# Side-chain requirements for a minibinder against a Paracoccus META domain

This site on a META domain-containing protein from Paracoccus posed a problem of mixed chemistry. Its strands displayed small hydrophobic side chains among charged and polar ones, and the adjoining loops offered further charges and exposed backbone. A binder had to cover the nonpolar surface without stranding the polar groups beside it.

Target sequence: MIRPAAIAATALLGLAACEPAATANATVEGNVPLESYYMVGIGQDAAPERNMAIRFTENQIIGSGPCNSFTATNAATLPAIQVSSFVPTAAPCNESALEQRFFNAMRQATSADYSGGVLLVKGPTYMQFEPGRPL

Starting design, a three-helix minibinder of 77 residues: MDYFEGLSDEEVYKIHNQMIVEASRFSKKKGVPYKLSDSNQKIYQLYDEGTPESYKEFRKLANEQRQSVEEFMKKYQ

Modelled complex:
């Protein structure tokens, strides 16, 4: 039986307010944990494959997709985002329409909001990420 | 049904975020793609607008998307 209210998460009914950080011990800037996240949605598309990810540091956003990765410099202070440099790799990629949208959305990102255990990256295209680390 | 009866707009927003994760996890587990509502980005934009009128529409669209996720999970379980 699948409960659409995410009963495990919403069994915390308002107790979800106790989830201010994806990892309780992460460094936090502007209410954004400086951690790793993997994409679960972009615009109107779900991203179930867990193969597009970002990580925040104090002044960088480091990202990876199934083919390529990027390093972006954030000239603003989180939760504000102003990408001043965006340096992707250039590996050949036969099918990655979502990766291309991901990279383009990150170049244009304007802010982040961490709430309800989800990172929302805002801009002309909104993206949703779930906290998680490789390994 | 109103999935969000009695909840504040902020509570609905957090639960909506968690629902996106739930749909993504279910899609992965079953190997069946799920397309978010055509309104998914608008739902977030309405919440960000933050007026009484925009919150009302936010809740309506979030409720519709929750129902869509329910139907998807029921169909493929």
């Amino acid at each position: 039986m699948i409960r659409p209210a995410a009963i495990a998460a919403t069994a915390l009914l308002g107790l979800a307010a106790c989830e201010p950080a994806a990892t309780a011990n992460a460094t936090v800037e502007g209410n954004v944990p400086l951690e790793s996240y993997y994409m679960v949605g972009i615009g109107q598309d779900a991203a179930p494959e867990r193969n597009m990810a970002i990580r925040f540091t104090e002044n960088q956003i480091i990202g990876s997709g199934p083919c390529n990765s990027f390093t972006a410099t954030n000239a603003a202070t989180l939760p504000a985002i102003q990408v001043s440099s965006f340096v992707p790799t250039a590996a050949p990629c036969n099918e990655s329409a979502l990766e291309q949208r991901f990279f383009n959305a990150m170049r244009q990102a304007t802010s982040a909001d961490y709430s309800g255990g989800v990172l929302l990256v805002k801009g002309p295209t909104y993206m949703q990420f779930e906290p998680g680390r490789p390994l | 049904m109103d999935y969000f009866e009695g909840l504040s707009d902020e509570e609905v927003y957090k639960i909506h975020n968690q629902m996106i994760v739930e749909a993504s996890r279910f899609s992965k587990k079953k190997g069946v793609p799920y397309k978010l509502s055509d309104s998914n980005q608008k739902i977030y934009q309405l919440y960000d607008e933050g007026t009484p009128e925009s919150y009302k529409e936010f809740r309506k669209l979030a409720n519709e998307q929750r129902q869509s996720v329910e139907e998807f999970m029921k169909k493929y379980q």

All structures, and every verdict on whether binding rose, fell or held steady, came from computation rather than measurement.

In the starting model, binder helix 1 crossed the target strands near Asp113, Val118 and Glu130. The following loop ran beside target Gln44 and Asp45, and helix 2 reached target Lys122 and Tyr126. Each mutant was built on the running best and compared with it, and all substitutions were in the binder.

## Helix 3 and the end of helix 1

Relative to the running best, still the starting design, R66F/E70I was predicted to bind worse. Neither original helix 3 residue had a steady target contact. Phe66 reached target Ala9 and Leu13, and Ile70 reached target Leu12, in a shifted pose. Added hydrophobic contact with this N-terminal segment therefore brought no net benefit.

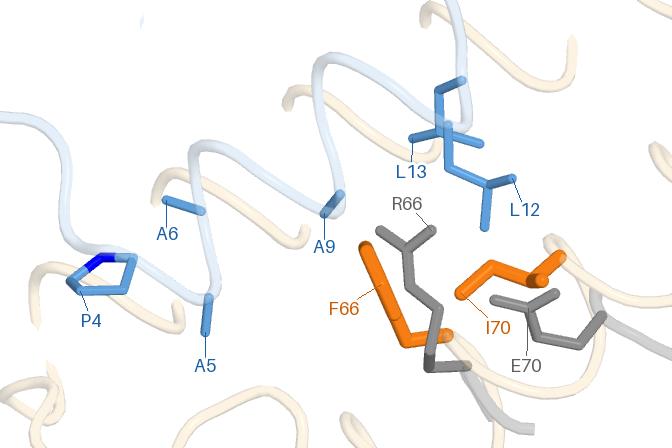
R66F/E70I beside target Ala9, Leu12 and Leu13, with old side chains gray, new ones orange and target residues blue. Here and below, any dashes link polar atoms that lie close in one sampled model; the text counts only contacts that most of the models share.

The K28F complex was modelled as less tight than the running best. Lys28, in helix 1, had rested on target Pro48 and formed a salt bridge with target Glu49. Phenylalanine touched both but carried no charge, and an aromatic ring may have suited this polar loop poorly.

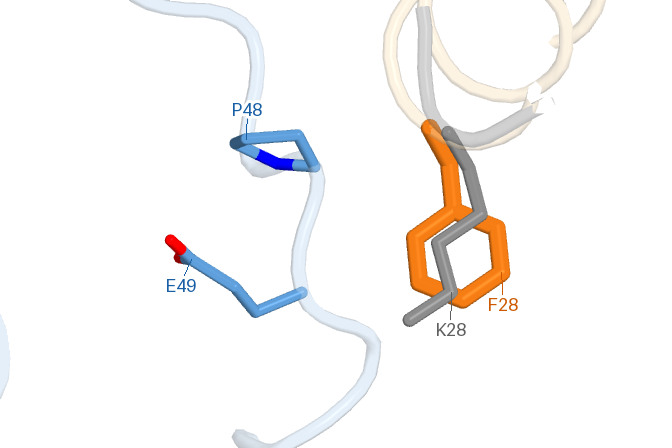
K28F beside target Pro48 and Glu49.

## Helix 2 and the target's Tyr126 region

The computed effect of Q41D on binding was favorable, and this mutant became the running best. Gln41, in helix 2, had hydrogen-bonded to the backbone of target Pro124 and Tyr126 and lain against Thr125 and Tyr126. Aspartate kept only the Tyr126 interactions, while binder Lys35 gained contact with target Gln44. A short carboxylate may have accepted a backbone hydrogen bond with less loss of flexibility.

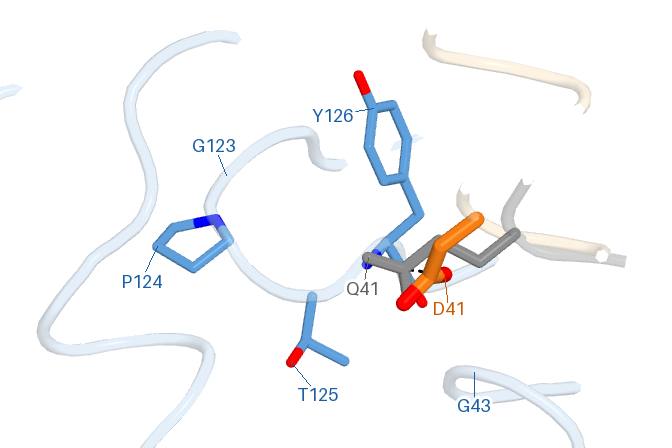
Q41D with target Pro124, Thr125 and Tyr126.

The D41Y/Q45V mutant was predicted to bind far worse. Binder Asp41 and Gln45 had both touched target Tyr126, but the mutant could not be placed on the target with confidence. A bulky ring at 41 or a β-branched valine within the helix could have been responsible.

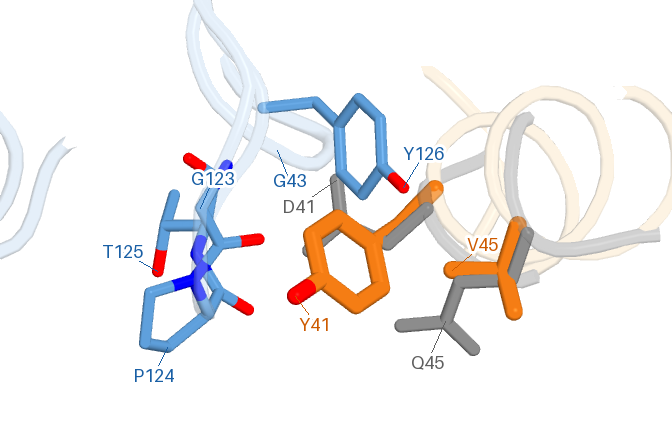
D41Y/Q45V laid onto the earlier design's pose, near target Thr125 and Tyr126.

S24Q/D41H was unfavorable for predicted binding. Ser24, in helix 1, had touched target Val40 and hydrogen-bonded to Arg50, whereas the longer glutamine met target Ala46 instead. His41 stayed against target Tyr126 but lost the backbone hydrogen bond. The pose shifted, and either enlargement could have contributed.

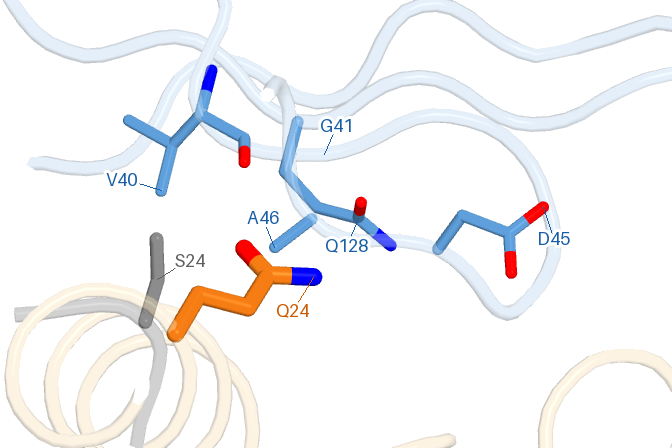
S24Q near target Val40 and Ala46, with the old binder laid onto the new pose.

## Helix 1 and peripheral positions

Against the running best, N17L/K28R was expected to bind better, and both substitutions were carried forward. Asn17, in helix 1, had touched target Val118; leucine covered Ser115 as well, plausibly a better match for the valine's nonpolar surface. Arg28 kept contact with target Pro48, gave up the Glu49 salt bridge and lay against the like-charged Arg50. Binder Tyr44 also gained a hydrogen bond to target Gln128. This comparison did not separate the two substitutions.

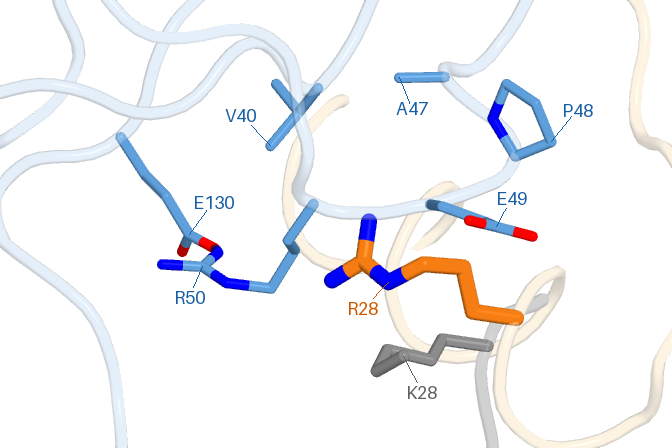
K28R beside target Pro48, Glu49 and Arg50.

The complex with L7K/Q67I was computed to be far weaker than the running best, and no reliable pose emerged. Neither Leu7, in the N-terminal loop, nor Gln67, in helix 3, had steadily touched the target. Contacts thus offered no explanation, although the binder's own fold may have been disturbed.

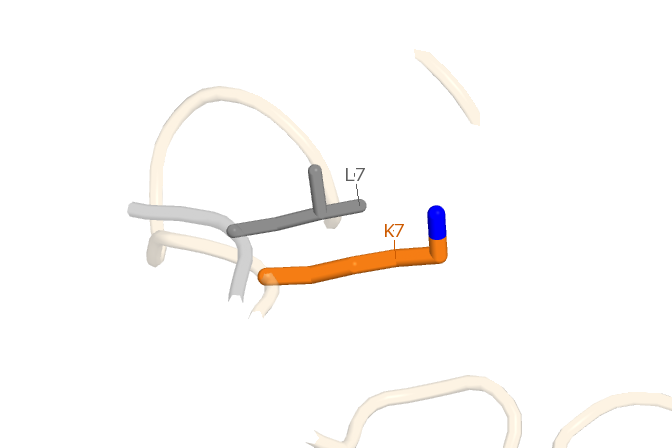
L7K laid onto the earlier design's pose, with no target residue close enough to be drawn.

The predicted effect of D38P was roughly neutral, and the running best was retained. Asp38, at the start of helix 2, had only grazed target Gln44, and proline made no steady contact. Proline is often tolerated in the first turn of a helix, and the gains and losses elsewhere apparently balanced.

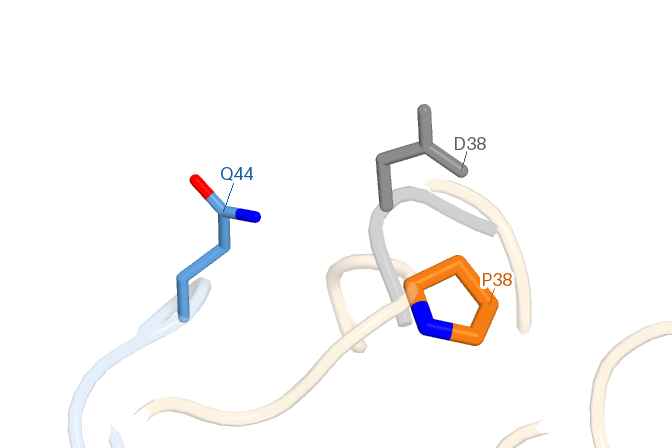
D38P near target Gln44.

The D9F/D38P mutant bound better in the prediction and became the running best. Position 9, in helix 1, had no steady target contact as either residue, and Pro38 merely brushed target Gln44. Because D38P alone had been neutral, the gain pointed to Phe9, at least alongside Pro38. The effect was presumably indirect, since the pose shifted without any contact that explained the improvement.

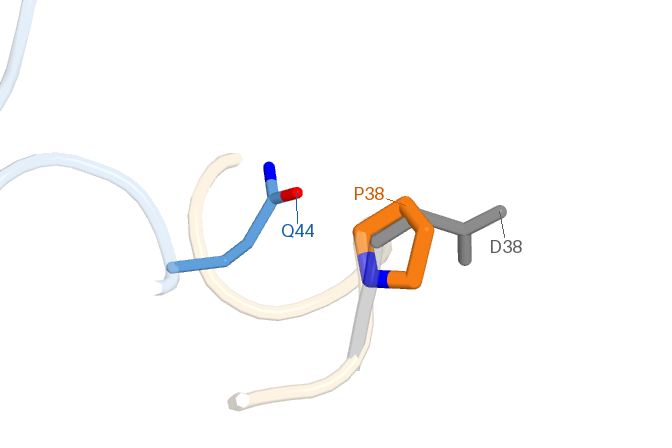
D38P near target Gln44, with the old binder laid onto the new pose.

## The central helix 1 face and the connecting loop

I15K/L17N was strongly unfavorable for modelled binding. Position 15 had no steady target contact before or after. Asparagine at 17 kept target Val118 but lost Ser115, and in the shifted pose binder Val21 also left Val118. Weaker nonpolar cover of that valine was a plausible cause, though Lys15 may have contributed.

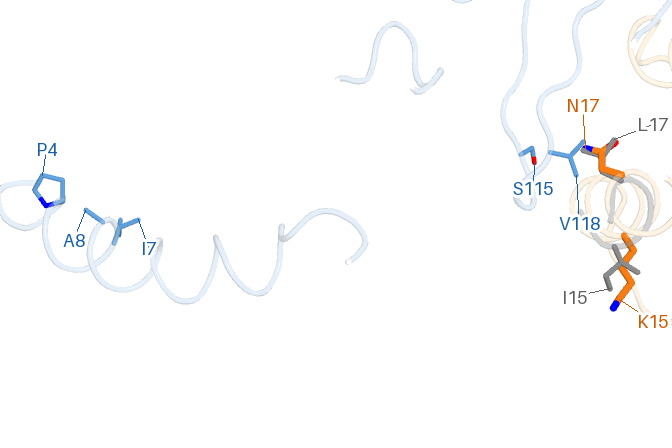
I15K/L17N with target Ile7, Ala8, Ser115 and Val118.

Compared with the running best, Y34H/K35E was predicted to bind far worse. In the loop after helix 1, His34 preserved the backbone hydrogen bond that Tyr34 had made with target Ala46. Glu35 hydrogen-bonded to target Gln44 but lost the lysine's salt bridge to Asp45. The charge reversal beside an acidic residue probably hurt, although the pose moved and the histidine was not assessed alone.

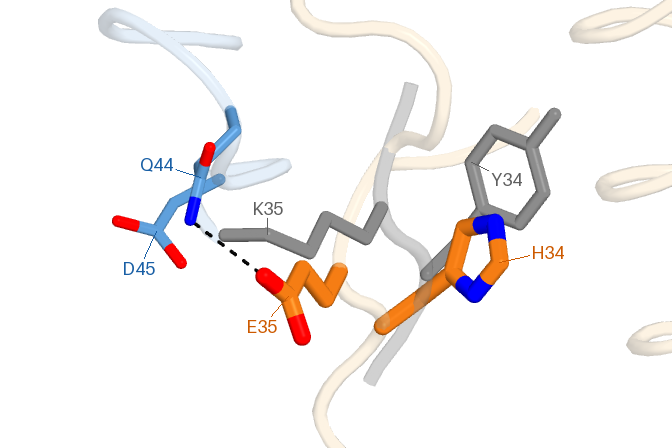
Y34H/K35E beside target Gln44 and Asp45.

The Y13K/V21A complex was modelled as much less tight than the running best. Tyr13 had hydrogen-bonded to target Asp113 and rested on Ser115; lysine made only a salt bridge with Asp113. Val21 had spanned target Val118 and Glu130, but alanine reached only Glu130. The pose shifted, and the new ion pair apparently did not compensate for lost packing along helix 1.

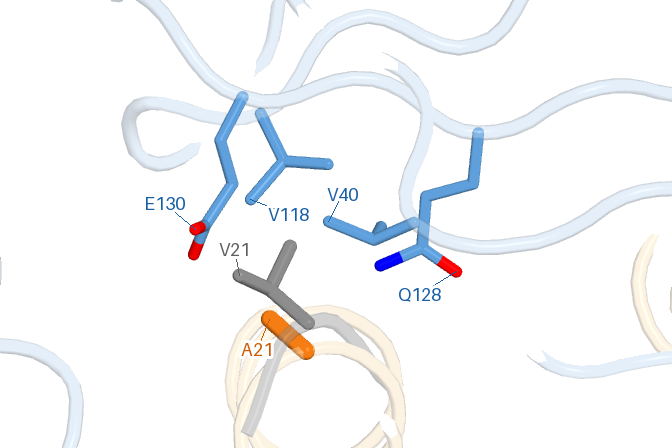
V21A with target Val40, Val118, Gln128 and Glu130.

The computed effect of L17Y was severely detrimental. Leu17 had fitted against target Ser115 and Val118, whereas the tyrosine mutant had no dependable placement. The large, rigid ring probably exceeded the space between helix and strand.

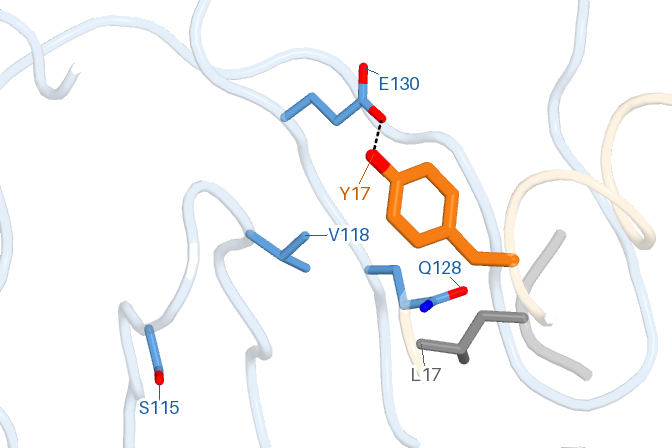
L17Y with target Ser115, Val118, Gln128 and Glu130.

The L7K/L17N mutant was expected to bind the target far worse. Position 7 again lacked a steady contact. Asn17 retained only target Val118, and the pose shifted so that binder Val21 lost that residue. This echoed the earlier return to asparagine, but L7K had also appeared in a much weaker mutant, so the cause remained ambiguous.

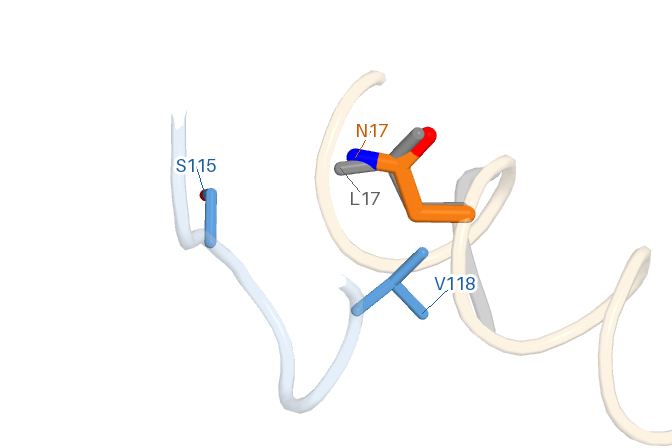
L17N beside target Ser115 and Val118.

L17Q alone was highly unfavorable for predicted binding. Glutamine touched target Val118 but not Ser115. As the pose shifted, binder Tyr13 lost target Ser115 and binder Val21 lost Val118. This single substitution showed that position 17 mattered in itself, and suggested that leucine seated its helical neighbors in a way a polar amide could not.

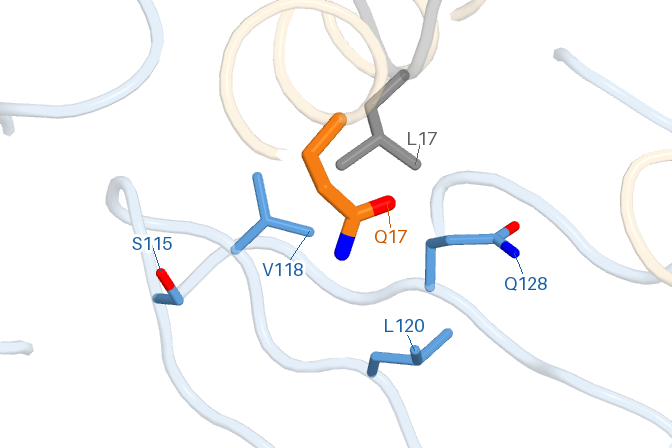
L17Q with target Ser115, Val118, Leu120 and Gln128.

## Helix 1 at the target's Gly116 turn

Relative to the running best, F4N/K14E was computed to bind far worse. Position 4, in the N-terminal loop, made no steady target contact in either form. Lys14 had lain against target Gly116; glutamate kept that contact and added packing and a hydrogen bond with Ser115, in a shifted pose. These local gains did not explain the decline, which could have reflected the charge reversal or lost internal packing by Phe4.

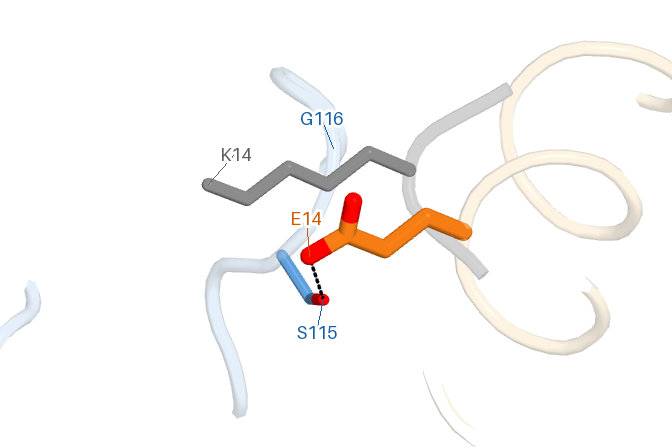
K14E beside target Ser115 and Gly116.

The complex with K14L/Q45M was predicted to be far looser than the running best. Leu14 touched target Ser115 in place of Gly116. In helix 2, Met45 settled on target Tyr126, which binder Gln45 had only skimmed. The pose shifted, and binder Ser24 lost its hydrogen bond to the target Val40 backbone. Greater hydrophobicity at these two positions together did not help.

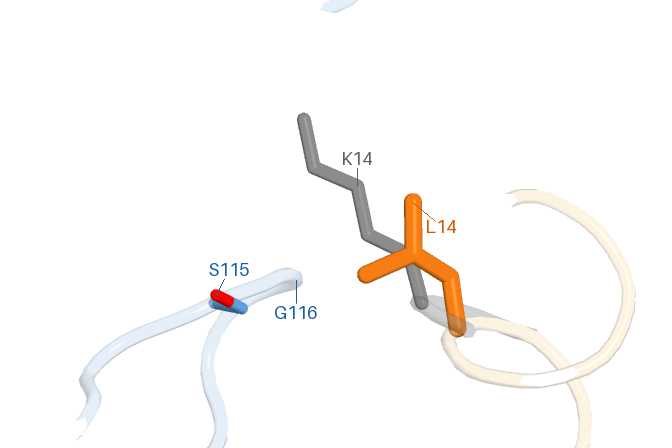
K14L beside target Ser115 and Gly116.

## Helix 1 and the loop beside target Gln44

The modelled effect of L17Q/R25A was strongly detrimental. Gln17 again lost target Ser115 in a shifted pose, and Ala25 abolished the arginine's salt bridge with target Glu130. Since L17Q alone had caused a large predicted loss, the cost of removing the salt bridge could not be judged.

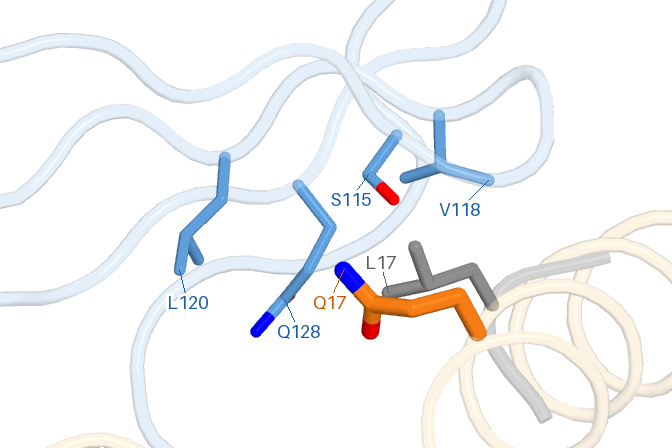
L17Q with target Ser115, Val118, Leu120 and Gln128.

The K35P/L36G mutant was predicted to bind far worse. Lys35 had touched target Gln44 and paired with Asp45, while Leu36 had lain against Gln44 and shared a backbone hydrogen bond with it. Pro35 made no steady contact, and Gly36 scarcely reached the target. In the shifted pose, binder Ser37 took over backbone pairing with target Gln44, but binder Tyr34 lost its bond to target Ala46. Proline and glycine probably reshaped the loop as well as removing its side-chain contacts.

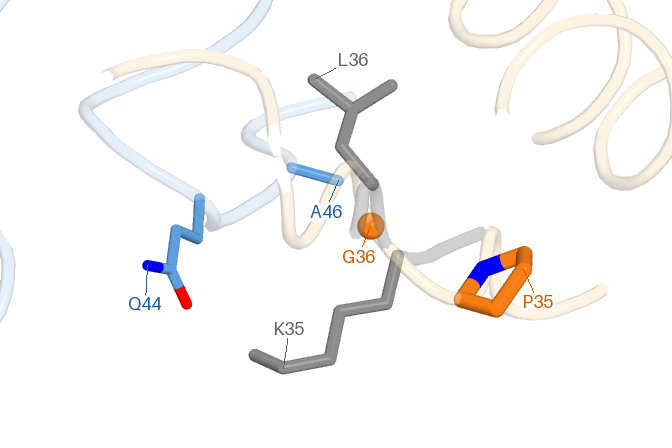
K35P/L36G near target Gln44 and Ala46, with the old binder laid onto the new pose.

## The interface as a whole

The best design overall carried D9F/N17L/K28R/D38P/Q41D. It was predicted to bind far better than the starting design, with a confidently modelled interface.

Final design: MDYFEGLSFEEVYKIHLQMIVEASRFSRKKGVPYKLSPSNDKIYQLYDEGTPESYKEFRKLANEQRQSVEEFMKKYQ

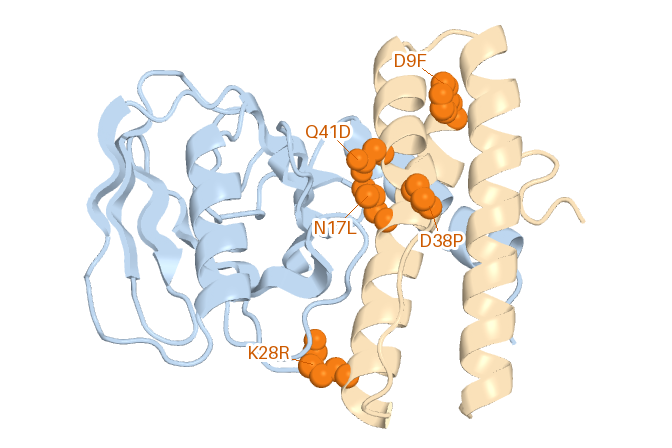
The final complex, with the target pale blue, the binder pale orange and side chains that differ from the start as orange spheres.

The predictions favored a helix 1 face built around a medium-sized aliphatic side chain at binder position 17, with leucine covering target Ser115 and Val118. Binder Val21 shared that valine and Tyr13 hydrogen-bonded to target Asp113, although these two were varied only together. The best design also kept a small Ser24 against target Val40, Lys14 at target Gly116 and Arg28 along the target's Pro48 loop.

Beyond helix 1, the predictions favored a connecting loop with backbone bonds to target Gln44 and Ala46, a positive Lys35 facing target Asp45, and a short Asp41 at target Tyr126. Binder Arg25 paired with target Glu130, binder Asp48 with target Lys122, and binder Tyr44 covered target Leu120 and Tyr126, but their individual worth was not established. Phe9, alongside Pro38, appeared to help from outside the interface.

The clearest things to avoid were an amide or tyrosine at 17 and phenylalanine at 28. Paired substitutions also argued, less specifically, against rings at 41, an acid at 35, proline and glycine at 35 and 36, replacement of Lys14, and polar residues in place of Phe4, Leu7 or Ile15. Extra hydrophobic contact from helix 3 brought no predicted gain.